The binder, a nanobody, covers a patch of a PPC domain-containing protein from an Actinomycetes bacterium. This surface takes in an acidic loop, the helix that follows it, and neighbouring strands and loops bearing charged and aromatic side chains.

Target sequence: MRTYPSDDGRAAFVSLERDEDLMDGLNLAVAELGFRAATLQVIGGLEEAALGYLDPSTQEYVRTTTGHVEIASGLGNVSVRDGEPFIHLHLVVSGIDGSARGGHAMDGCRAFVVEAYLRELTGPPPVRLPVEGMALKVWPGTPPTAS

Starting binder: QVQLVESGGGLVQAGGSLRLSCAASGRTDIISRMGWFRQAQGKEREFVATIRWSGGRTYYTNSVKGRFTISRDDATNTVYLQMNSLKPEDTAIYYCAARKMNHLGNIFHPNGYDYWGQGTQVTVSS

Predicted complex (target, then binder):
């Protein structure tokens, strides 16, 4: 993983090494840049992809894996979860026949070529909190109050 | 569902070596990675090393690079931490950790792991 920060340090391009895990590499980049809130855009190619679908009836992720694909679209954000930066990223990937599939980027997305853009959001970061009946911690609709 | 048992801790003089072991049992088919964290007295638990189960890619905290090596044995579901050139600053309780395949947390933080061992003490005397 390598970062290419802007002069003001508020944005960066990120590249991954071949065979590096997408989420591992992006987490390293976020840690190096010191971002706690950001927009995230990703394009490139993966030797393997692992995509999740959160089944609303079970609150379990259904995992799907693929071989070599293009990253046709990668959109996400960085926010705070349990006091730490947390990357939420969704991909649309395409195969050799142009068929597309998408989902939540999971562990197991192995880079062929990955090029990302991170833009820091200044001010207090959004904080992910638990919601009853949901496995995914989300940004609350009403901010927590001190009392 | 997953049990982790560490072994191999102890007292060693500075410059010495230790090898920690962590045996995983139970639902090991759901594990995507295993790692080592440590907690020195009065400090928070910190990342040391991690290994991805598929492909074996490793990461290390900067203070241990070149001195520590994480490795795995798929046949026994065991992860090792070879610790060379030990320093007094390496004194801590070392914890084995395992991450489920669908975990979303950051692998460089304790909250990125689902299962934990009891810990094994490593003491490095000057």
């Amino acid at each position: 993983m390598r970062t290419y920060p802007s002069d003001d340090g508020r944005a960066a391009f990120v590249s991954l090494e071949r065979d590096e895990d997408l989420m591992d590499g992006l987490n390293l980049a976020v840690a190096e840049l010191g971002f706690r809130a950001a927009t995230l855009q990703v394009i490139g190619g993966l030797e393997e992809a692992a995509l999740g679908y959160l089944d609303p009836s079970t609150q379990e992720y259904v995992r799907t894996t693929t071989g070599h694909v293009e990253i046709a679209s990668g959109l996400g954000n960085v926010s705070v979860r349990d006091g730490e930066p947390f990357i939420h990223l969704h991909l649309v990937v395409s195969g050799i026949d142009g068929s597309a599939r998408g989902g939540h980027a999971m562990d197991g997305c192995r880079a062929f070529v990955v090029e990302a853009y991170l833009r820091e959001l200044t001010g207090p970061p959004p904080v992910r909190l638990p919601v009853e009946g949901m496995a995914l911690k989300v940004w609350p609709g009403t901010p927590p109050t001190a009392s | 569902q997953v049990q982790l048992v560490e072994s191999g801790g102890g007292l060693v003089q500075a410059g010495g070596s230790l090898r920690l072991s962590c045996a995983a049992s139970g639902r090991t088919d759901i594990i995507s990675r295993m790692g080592w964290f440590r907690q020195a007295q009065g400090k928070e638990r910190e990342f040391v090393a991690t290994i991805r189960w598929s492909g074996g890619r490793t990461y290390y905290t900067n203070s241990v690079k070149g001195r520590f090596t994480i490795s795995r044995d798929d046949a026994t579901n065991t992860v090792y931490l070879q610790m060379n050139s030990l320093k007094p600053e390496d004194t801590a309780i070392y914890y084995c950790a395992a991450r489920k395949m669908n975990h979303l947390g950051n692998i460089f933080h304790p909250n990125g792991y689902d299962y934990w061992g009891q810990g094994t003490q490593v003491t490095v005397s000057s």

Residues are numbered sequentially along each chain, not by an antibody scheme. All structures and binding changes here are computed predictions, not observations. Each trial mutates the parent, the best design so far.

## Trial 1: L104A

Q: The binder's L104, in CDR3, rests against the target's Y61, F86, H104 and M106. After L104A, does the binder bind more or less avidly?

A: Less avidly, the prediction suggests. Alanine reaches only F86, and the binder's N102 loses its hydrogen bond to the target's Y61 backbone. The methyl group probably leaves this largely hydrophobic patch underfilled.

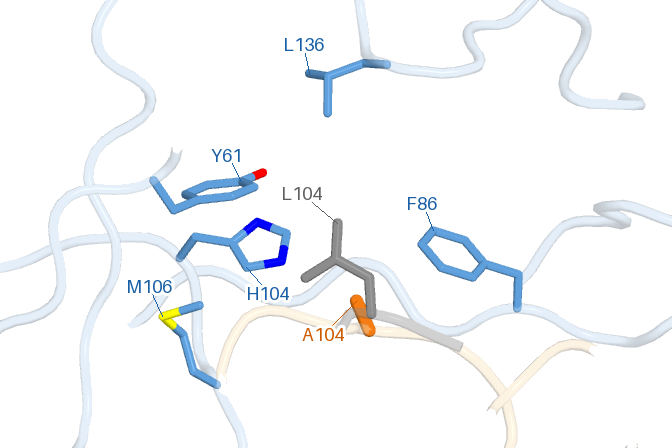
L104A beside the target's Y61, F86, H104 and M106, with the old side chain gray, the new one orange and target residues blue. Here and below, any dashes link polar atoms that lie close in one sampled model; the text follows the consensus of the predictions, so the two can differ.

## Trial 2: R33I

Q: In CDR1, R33 forms a salt bridge with the target's D24. How does R33I alter recognition?

A: Predicted recognition is essentially unchanged, so the parent stays. Isoleucine only grazes the target's D107, but the binder's R52 gains salt bridges to D24 and D107, perhaps covering for the missing charge.

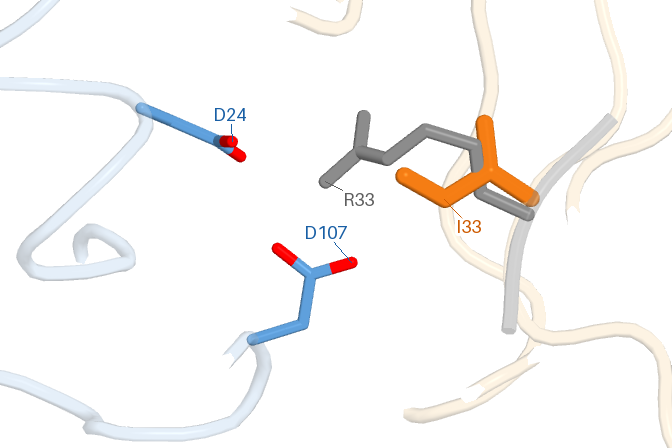
R33I with the target's D24 and D107.

## Trial 3: R57N

Q: In CDR2, R57 hydrogen-bonds to the backbone of the target's D19 and lies against E20. Is R57N likely to make the binder stickier?

A: No, predicted binding is about the same. Asparagine merely brushes the target's D24, to which the binder's Y59 gains a hydrogen bond. Despite the acidic surroundings, a positive charge seems dispensable here.

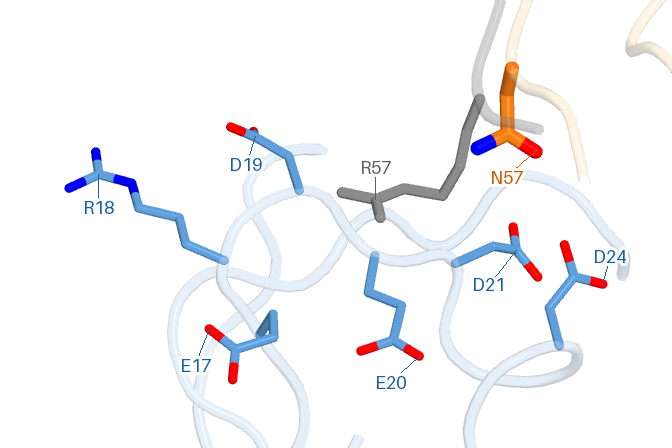
R57N beside the target's E17 to D21 and D24.

## Trial 4: R57S, G105L and F108L

Q: The binder's R57 meets the target's D19 and E20. In CDR3, G105 skims the target's R81 and F86, and F108 leans on its N27 and L28. With R57S, G105L and F108L, is binding tighter or looser?

A: Far looser, by prediction, and the binder cannot be placed reliably. Replacing glycine may strain the loop, and leucine offers less surface than phenylalanine, but this trial cannot apportion the blame.

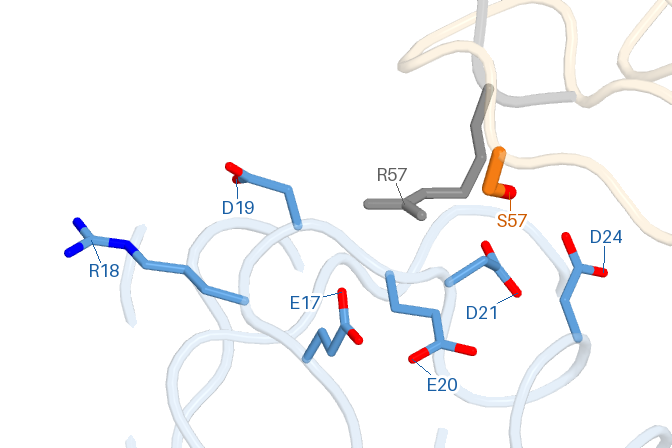
R57S beside the target's E17 to D21 and D24.

## Trial 5: I107V

Q: In CDR3, I107 sits against the target's D24. After I107V, does the binder bind more or less avidly?

A: More avidly in the prediction, and I107V is carried forward. Valine, one carbon smaller, hardly reaches D24. No new contact explains the gain, though less greasy bulk beside a carboxylate may help.

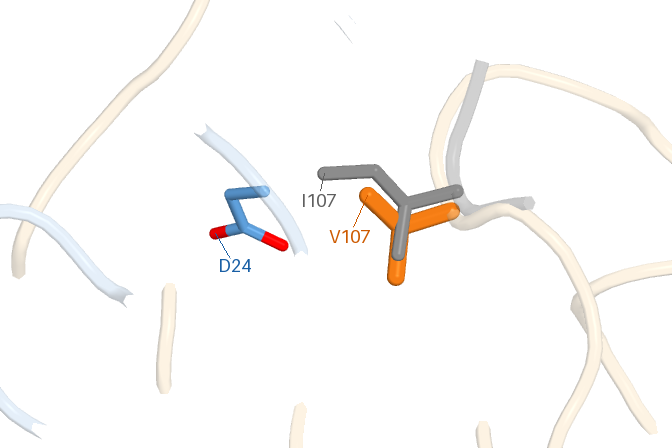
I107V with the target's D24.

## Trial 6: V107Q

Q: The binder's V107 makes only glancing contact with the target's D24. How does V107Q alter recognition?

A: Predicted recognition holds steady, and valine stays. Glutamine hydrogen-bonds to the target's D24, N27 and M23 backbone. These bonds may only repay the cost of shedding water and fixing a flexible side chain.

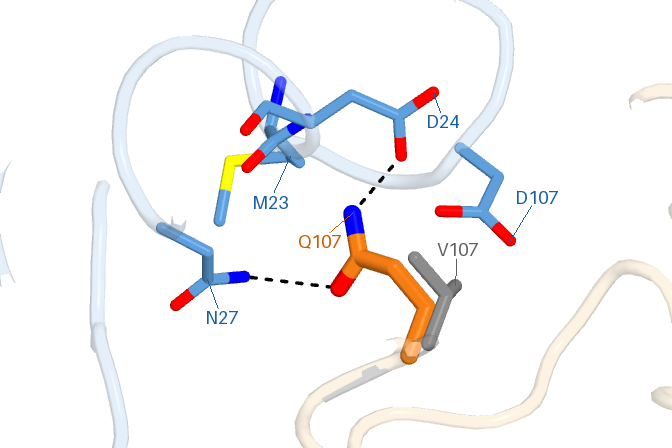
V107Q with the target's M23, D24, N27 and D107.

## Trial 7: F108L

Q: The binder's F108 lies across D24, N27 and L28 of the target's helix. Is F108L likely to make the binder stickier?

A: No, it is predicted to be less sticky. Leucine keeps N27 and L28 but loses D24, and new contacts elsewhere do not compensate. A broad, flat ring probably covers the helix better.

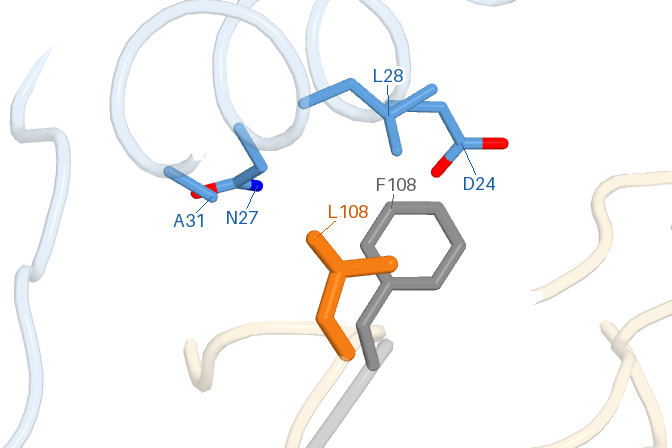
F108L against the target's D24, N27, L28 and A31.

## Trial 8: F108V

Q: The parent's F108 still covers the target's D24, N27 and L28. Does the F108V variant bind more tightly or more loosely?

A: Much more loosely, the prediction says, and no dependable binding arrangement emerges. Phenylalanine, leucine and valine fare in order of size, suggesting that this position needs reach and area as well as hydrophobicity.

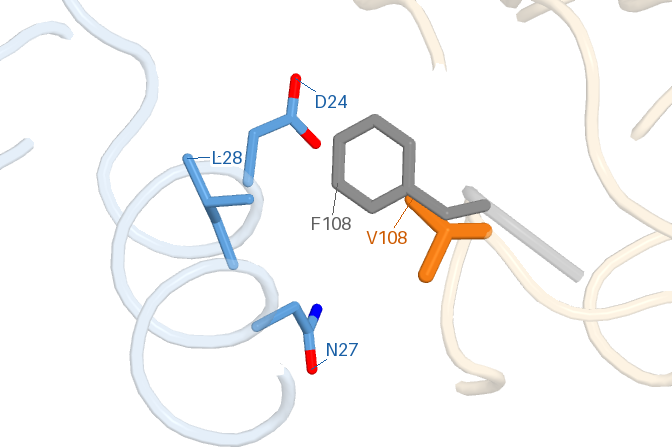
F108V with the target's D24, N27 and L28.

## Trial 9: M101I

Q: In CDR3, M101 rests on the target's R63 and hydrogen-bonds to it through the binder's backbone. After M101I, is binding more or less avid?

A: Apparently neither; predicted binding looks unchanged, and methionine stays. Isoleucine preserves both interactions, as suits a hydrogen bond that needs no particular side chain.

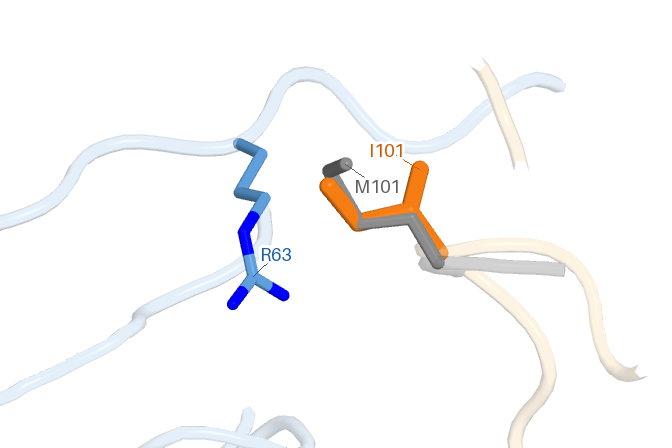
M101I with the target's R63.

## Trial 10: R57F

Q: In the current parent, R57 lies against the target's E20. How does R57F alter recognition?

A: Predicted recognition improves, and R57F joins I107V in the parent. The ring spreads over the target's E17, D19 and E20, plausibly meeting their nonpolar carbons with a surface that asparagine lacks. Shifts elsewhere may contribute: the binder's R33 gains salt bridges to the target's D21 and D107, and its R52 to the target's E48.

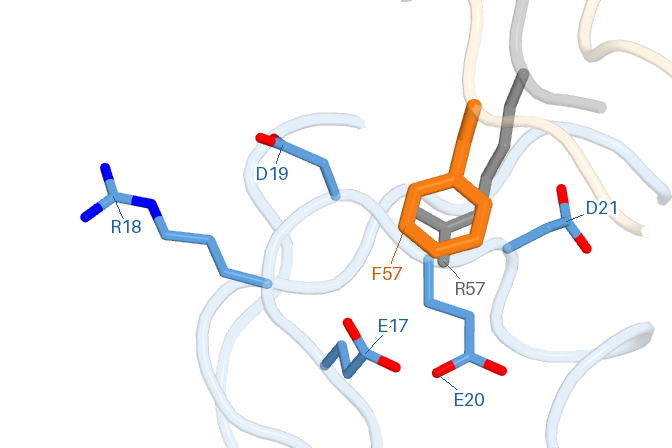
R57F beside the target's loop from E17 to D21.

## Trial 11: M101P

Q: The binder's M101 retains its side-chain contact and backbone hydrogen bond with the target's R63. Is M101P likely to make the binder stickier?

A: No, predicted binding is much the same, so the parent stands. Proline keeps both interactions. It has no backbone NH, so the bond presumably uses the carbonyl oxygen, which every residue supplies.

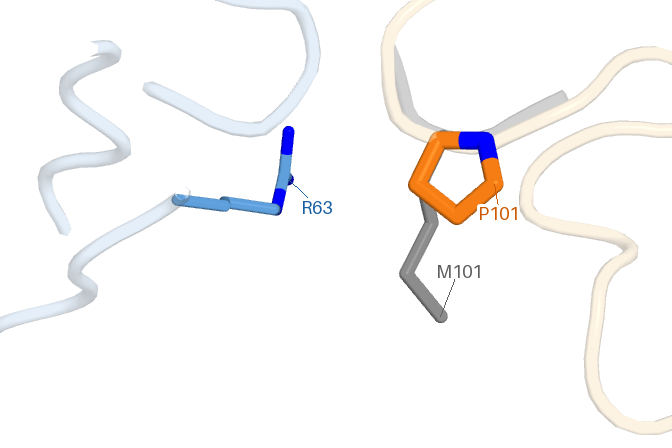
M101P with the target's R63.

## Trial 12: H103N

Q: In CDR3, H103 has no lasting contact with the target. Does the H103N variant bind more tightly or more loosely than the parent?

A: More loosely, by prediction. Asparagine makes no lasting contact either, but the binder's M101 and N102 lose their hydrogen bonds to the target's R63 and Y61. Histidine may hold this stretch of loop in shape.

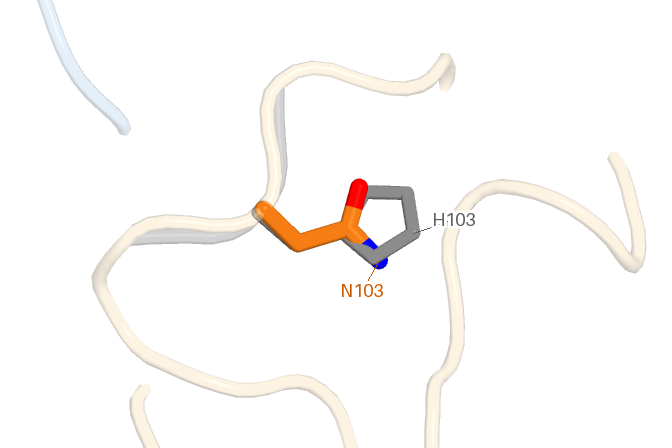
H103N, with no target residue near enough to be drawn.

## Trial 13: S32L, R33N and G105N

Q: In CDR1, S32 hydrogen-bonds to the target's D107, and R33 pairs with its D21, D24 and D107. The binder's G105 grazes the target's R81. After S32L, R33N and G105N, is binding more or less avid?

A: Far less avid, as modelled. The binder's N105 hydrogen-bonds to R81, but L32 and N33 scarcely reach D107 and D24, respectively. Losing polar partners for these aspartates may hurt, as may replacing glycine; the effects cannot be separated.

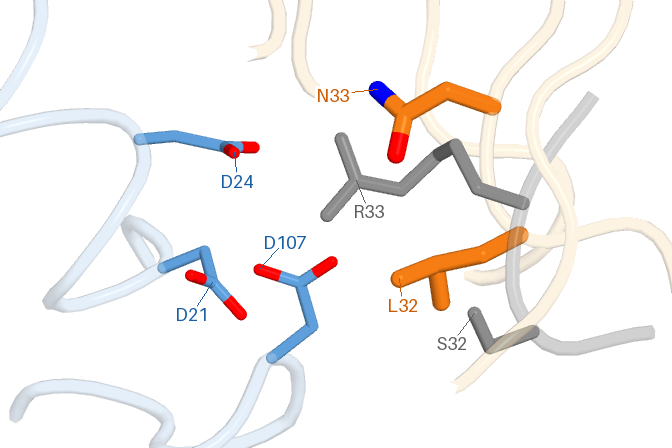
R33N and S32L with the target's D21, D24 and D107.

## Trial 14: L104Q

Q: The binder's L104 still nestles against the target's Y61, F86, H104 and M106. How does L104Q alter recognition?

A: Predicted recognition worsens. Glutamine stays against the aromatic residues and hydrogen-bonds to the target's H104, but loses M106. In this parent, a polar amide seems a poorer fit for the patch than leucine.

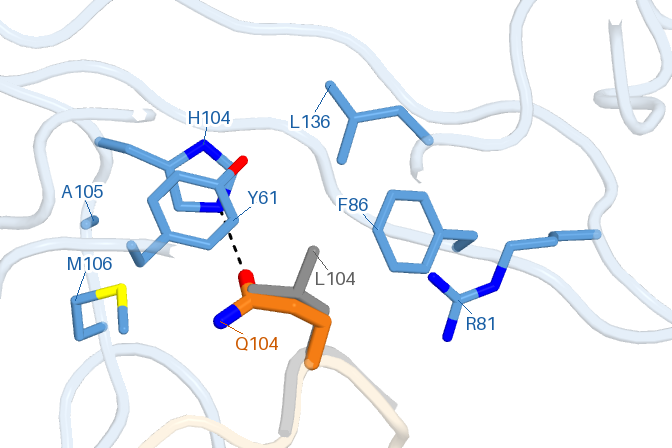
L104Q among the target's Y61, R81, F86, H104 and M106.

## Trial 15: W53L

Q: In CDR2, W53 makes no persistent contact with the target. Is W53L likely to make the binder stickier?

A: No, less sticky is the prediction. Leucine also stays clear of the target, yet the binder's S32 and R33 let go of the target's D107, and R33 of D21 too. Tryptophan may brace CDR1 from within the binder.

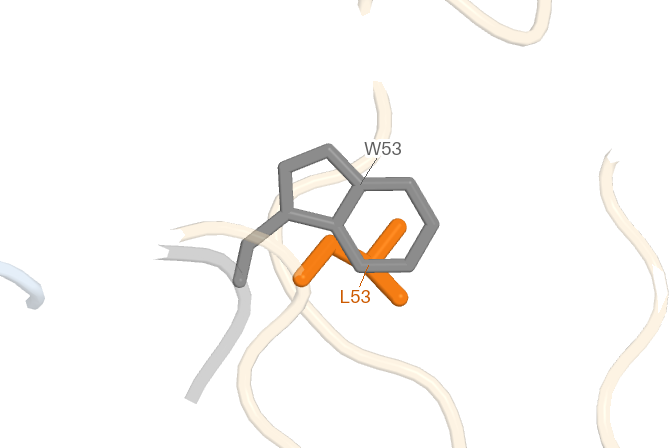
W53L, with no target residue within drawing range.

## Trial 16: R52Q

Q: In CDR2, R52 forms salt bridges with the target's D21 and E48, while lying close to its like-charged R110. Does the R52Q variant bind more tightly or more loosely?

A: More loosely, according to the prediction. Glutamine offers only a hydrogen bond to D21, with which the binder's R33 also stops pairing. Attraction to the acids evidently outweighs any repulsion from R110.

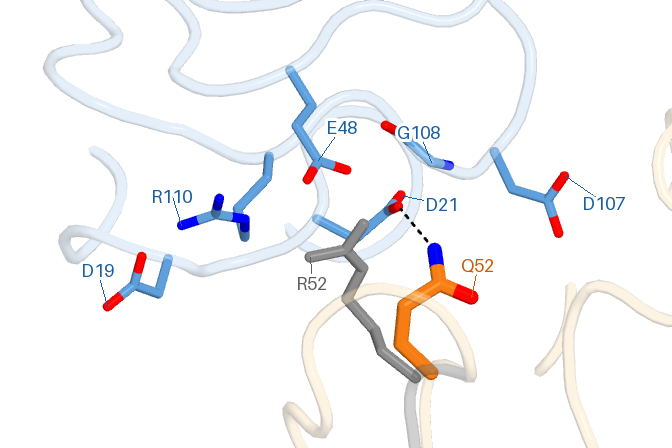
R52Q with the target's D21, E48, D107 and R110.

## Trial 17: R33A, M101P and L104Q

Q: The binder's R33 pairs with the target's D21, D24 and D107, its M101 meets the target's R63, and its L104 touches the target's Y61, F86, H104 and M106. After R33A, M101P and L104Q, is binding more or less avid?

A: More avid in the prediction, and all three mutations are kept. A33 has no stable contact, P101 keeps the backbone bond to R63, and Q104 leaves the hydrophobic patch, its backbone bonding to the target's R81. The binder's R52 gives up the target's E48 and R110 for D24 and D107, while its S54 hydrogen-bonds to R110.

Alone, M101P is neutral and L104Q unfavorable, and R33A is untested. The gain probably reflects a resettled interface and cannot be credited to any one mutation.

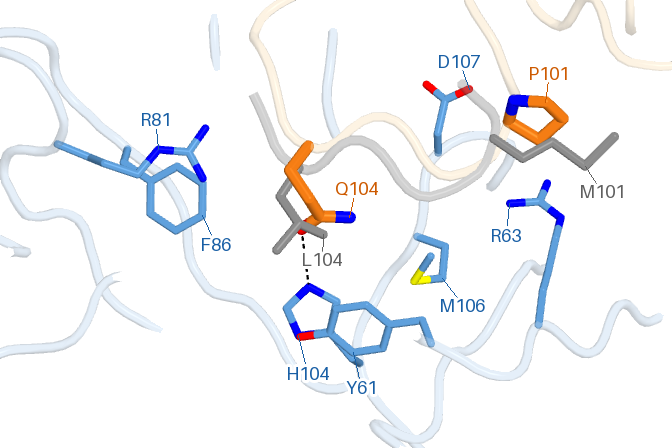
L104Q and M101P with the target's Y61, R63, R81, F86, H104 and M106.

## What this target wants

The best design carries R33A, R57F, M101P, L104Q and I107V. It is predicted to bind far better than the starting binder, with a confidently modelled interface.

Final binder: QVQLVESGGGLVQAGGSLRLSCAASGRTDIISAMGWFRQAQGKEREFVATIRWSGGFTYYTNSVKGRFTISRDDATNTVYLQMNSLKPEDTAIYYCAARKPNHQGNVFHPNGYDYWGQGTQVTVSS

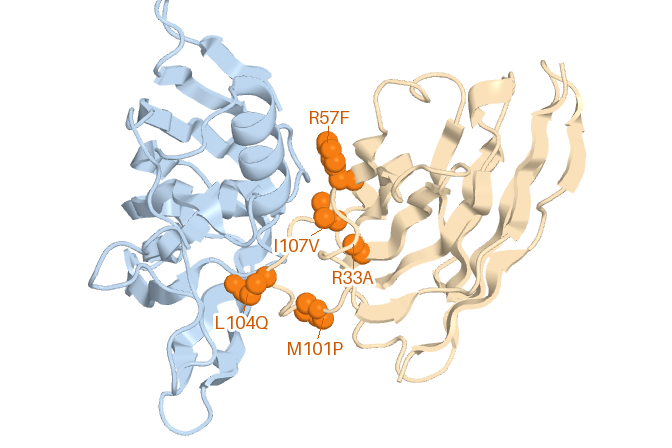
The final complex, with the target pale blue, the binder pale orange and side chains that differ from the start as orange spheres.

The predictions favor a positive charge at binder position 52, facing the target's D21, D24 and D107, and aromatic rings at binder positions 57, over the acidic loop, and 108, over the helix. Valine or glutamine suits binder position 107. The binder's Y59 also meets the target's E20, D24 and L28, and its R99 pairs with the target's D107, though neither is varied.

Binder position 101 works through its backbone and accepts methionine, isoleucine or proline. Position 33 can do without arginine, apparently when R52 takes over its partners. Position 104 prefers leucine among single mutations, with glutamine favored only alongside R33A and M101P.

The predictions argue against shrinking the binder's F108, neutralising R52, or replacing W53 and H103 merely because they miss the target. Replacing the binder's G105 also calls for caution: both variants that do so fare far worse, although each carries other mutations.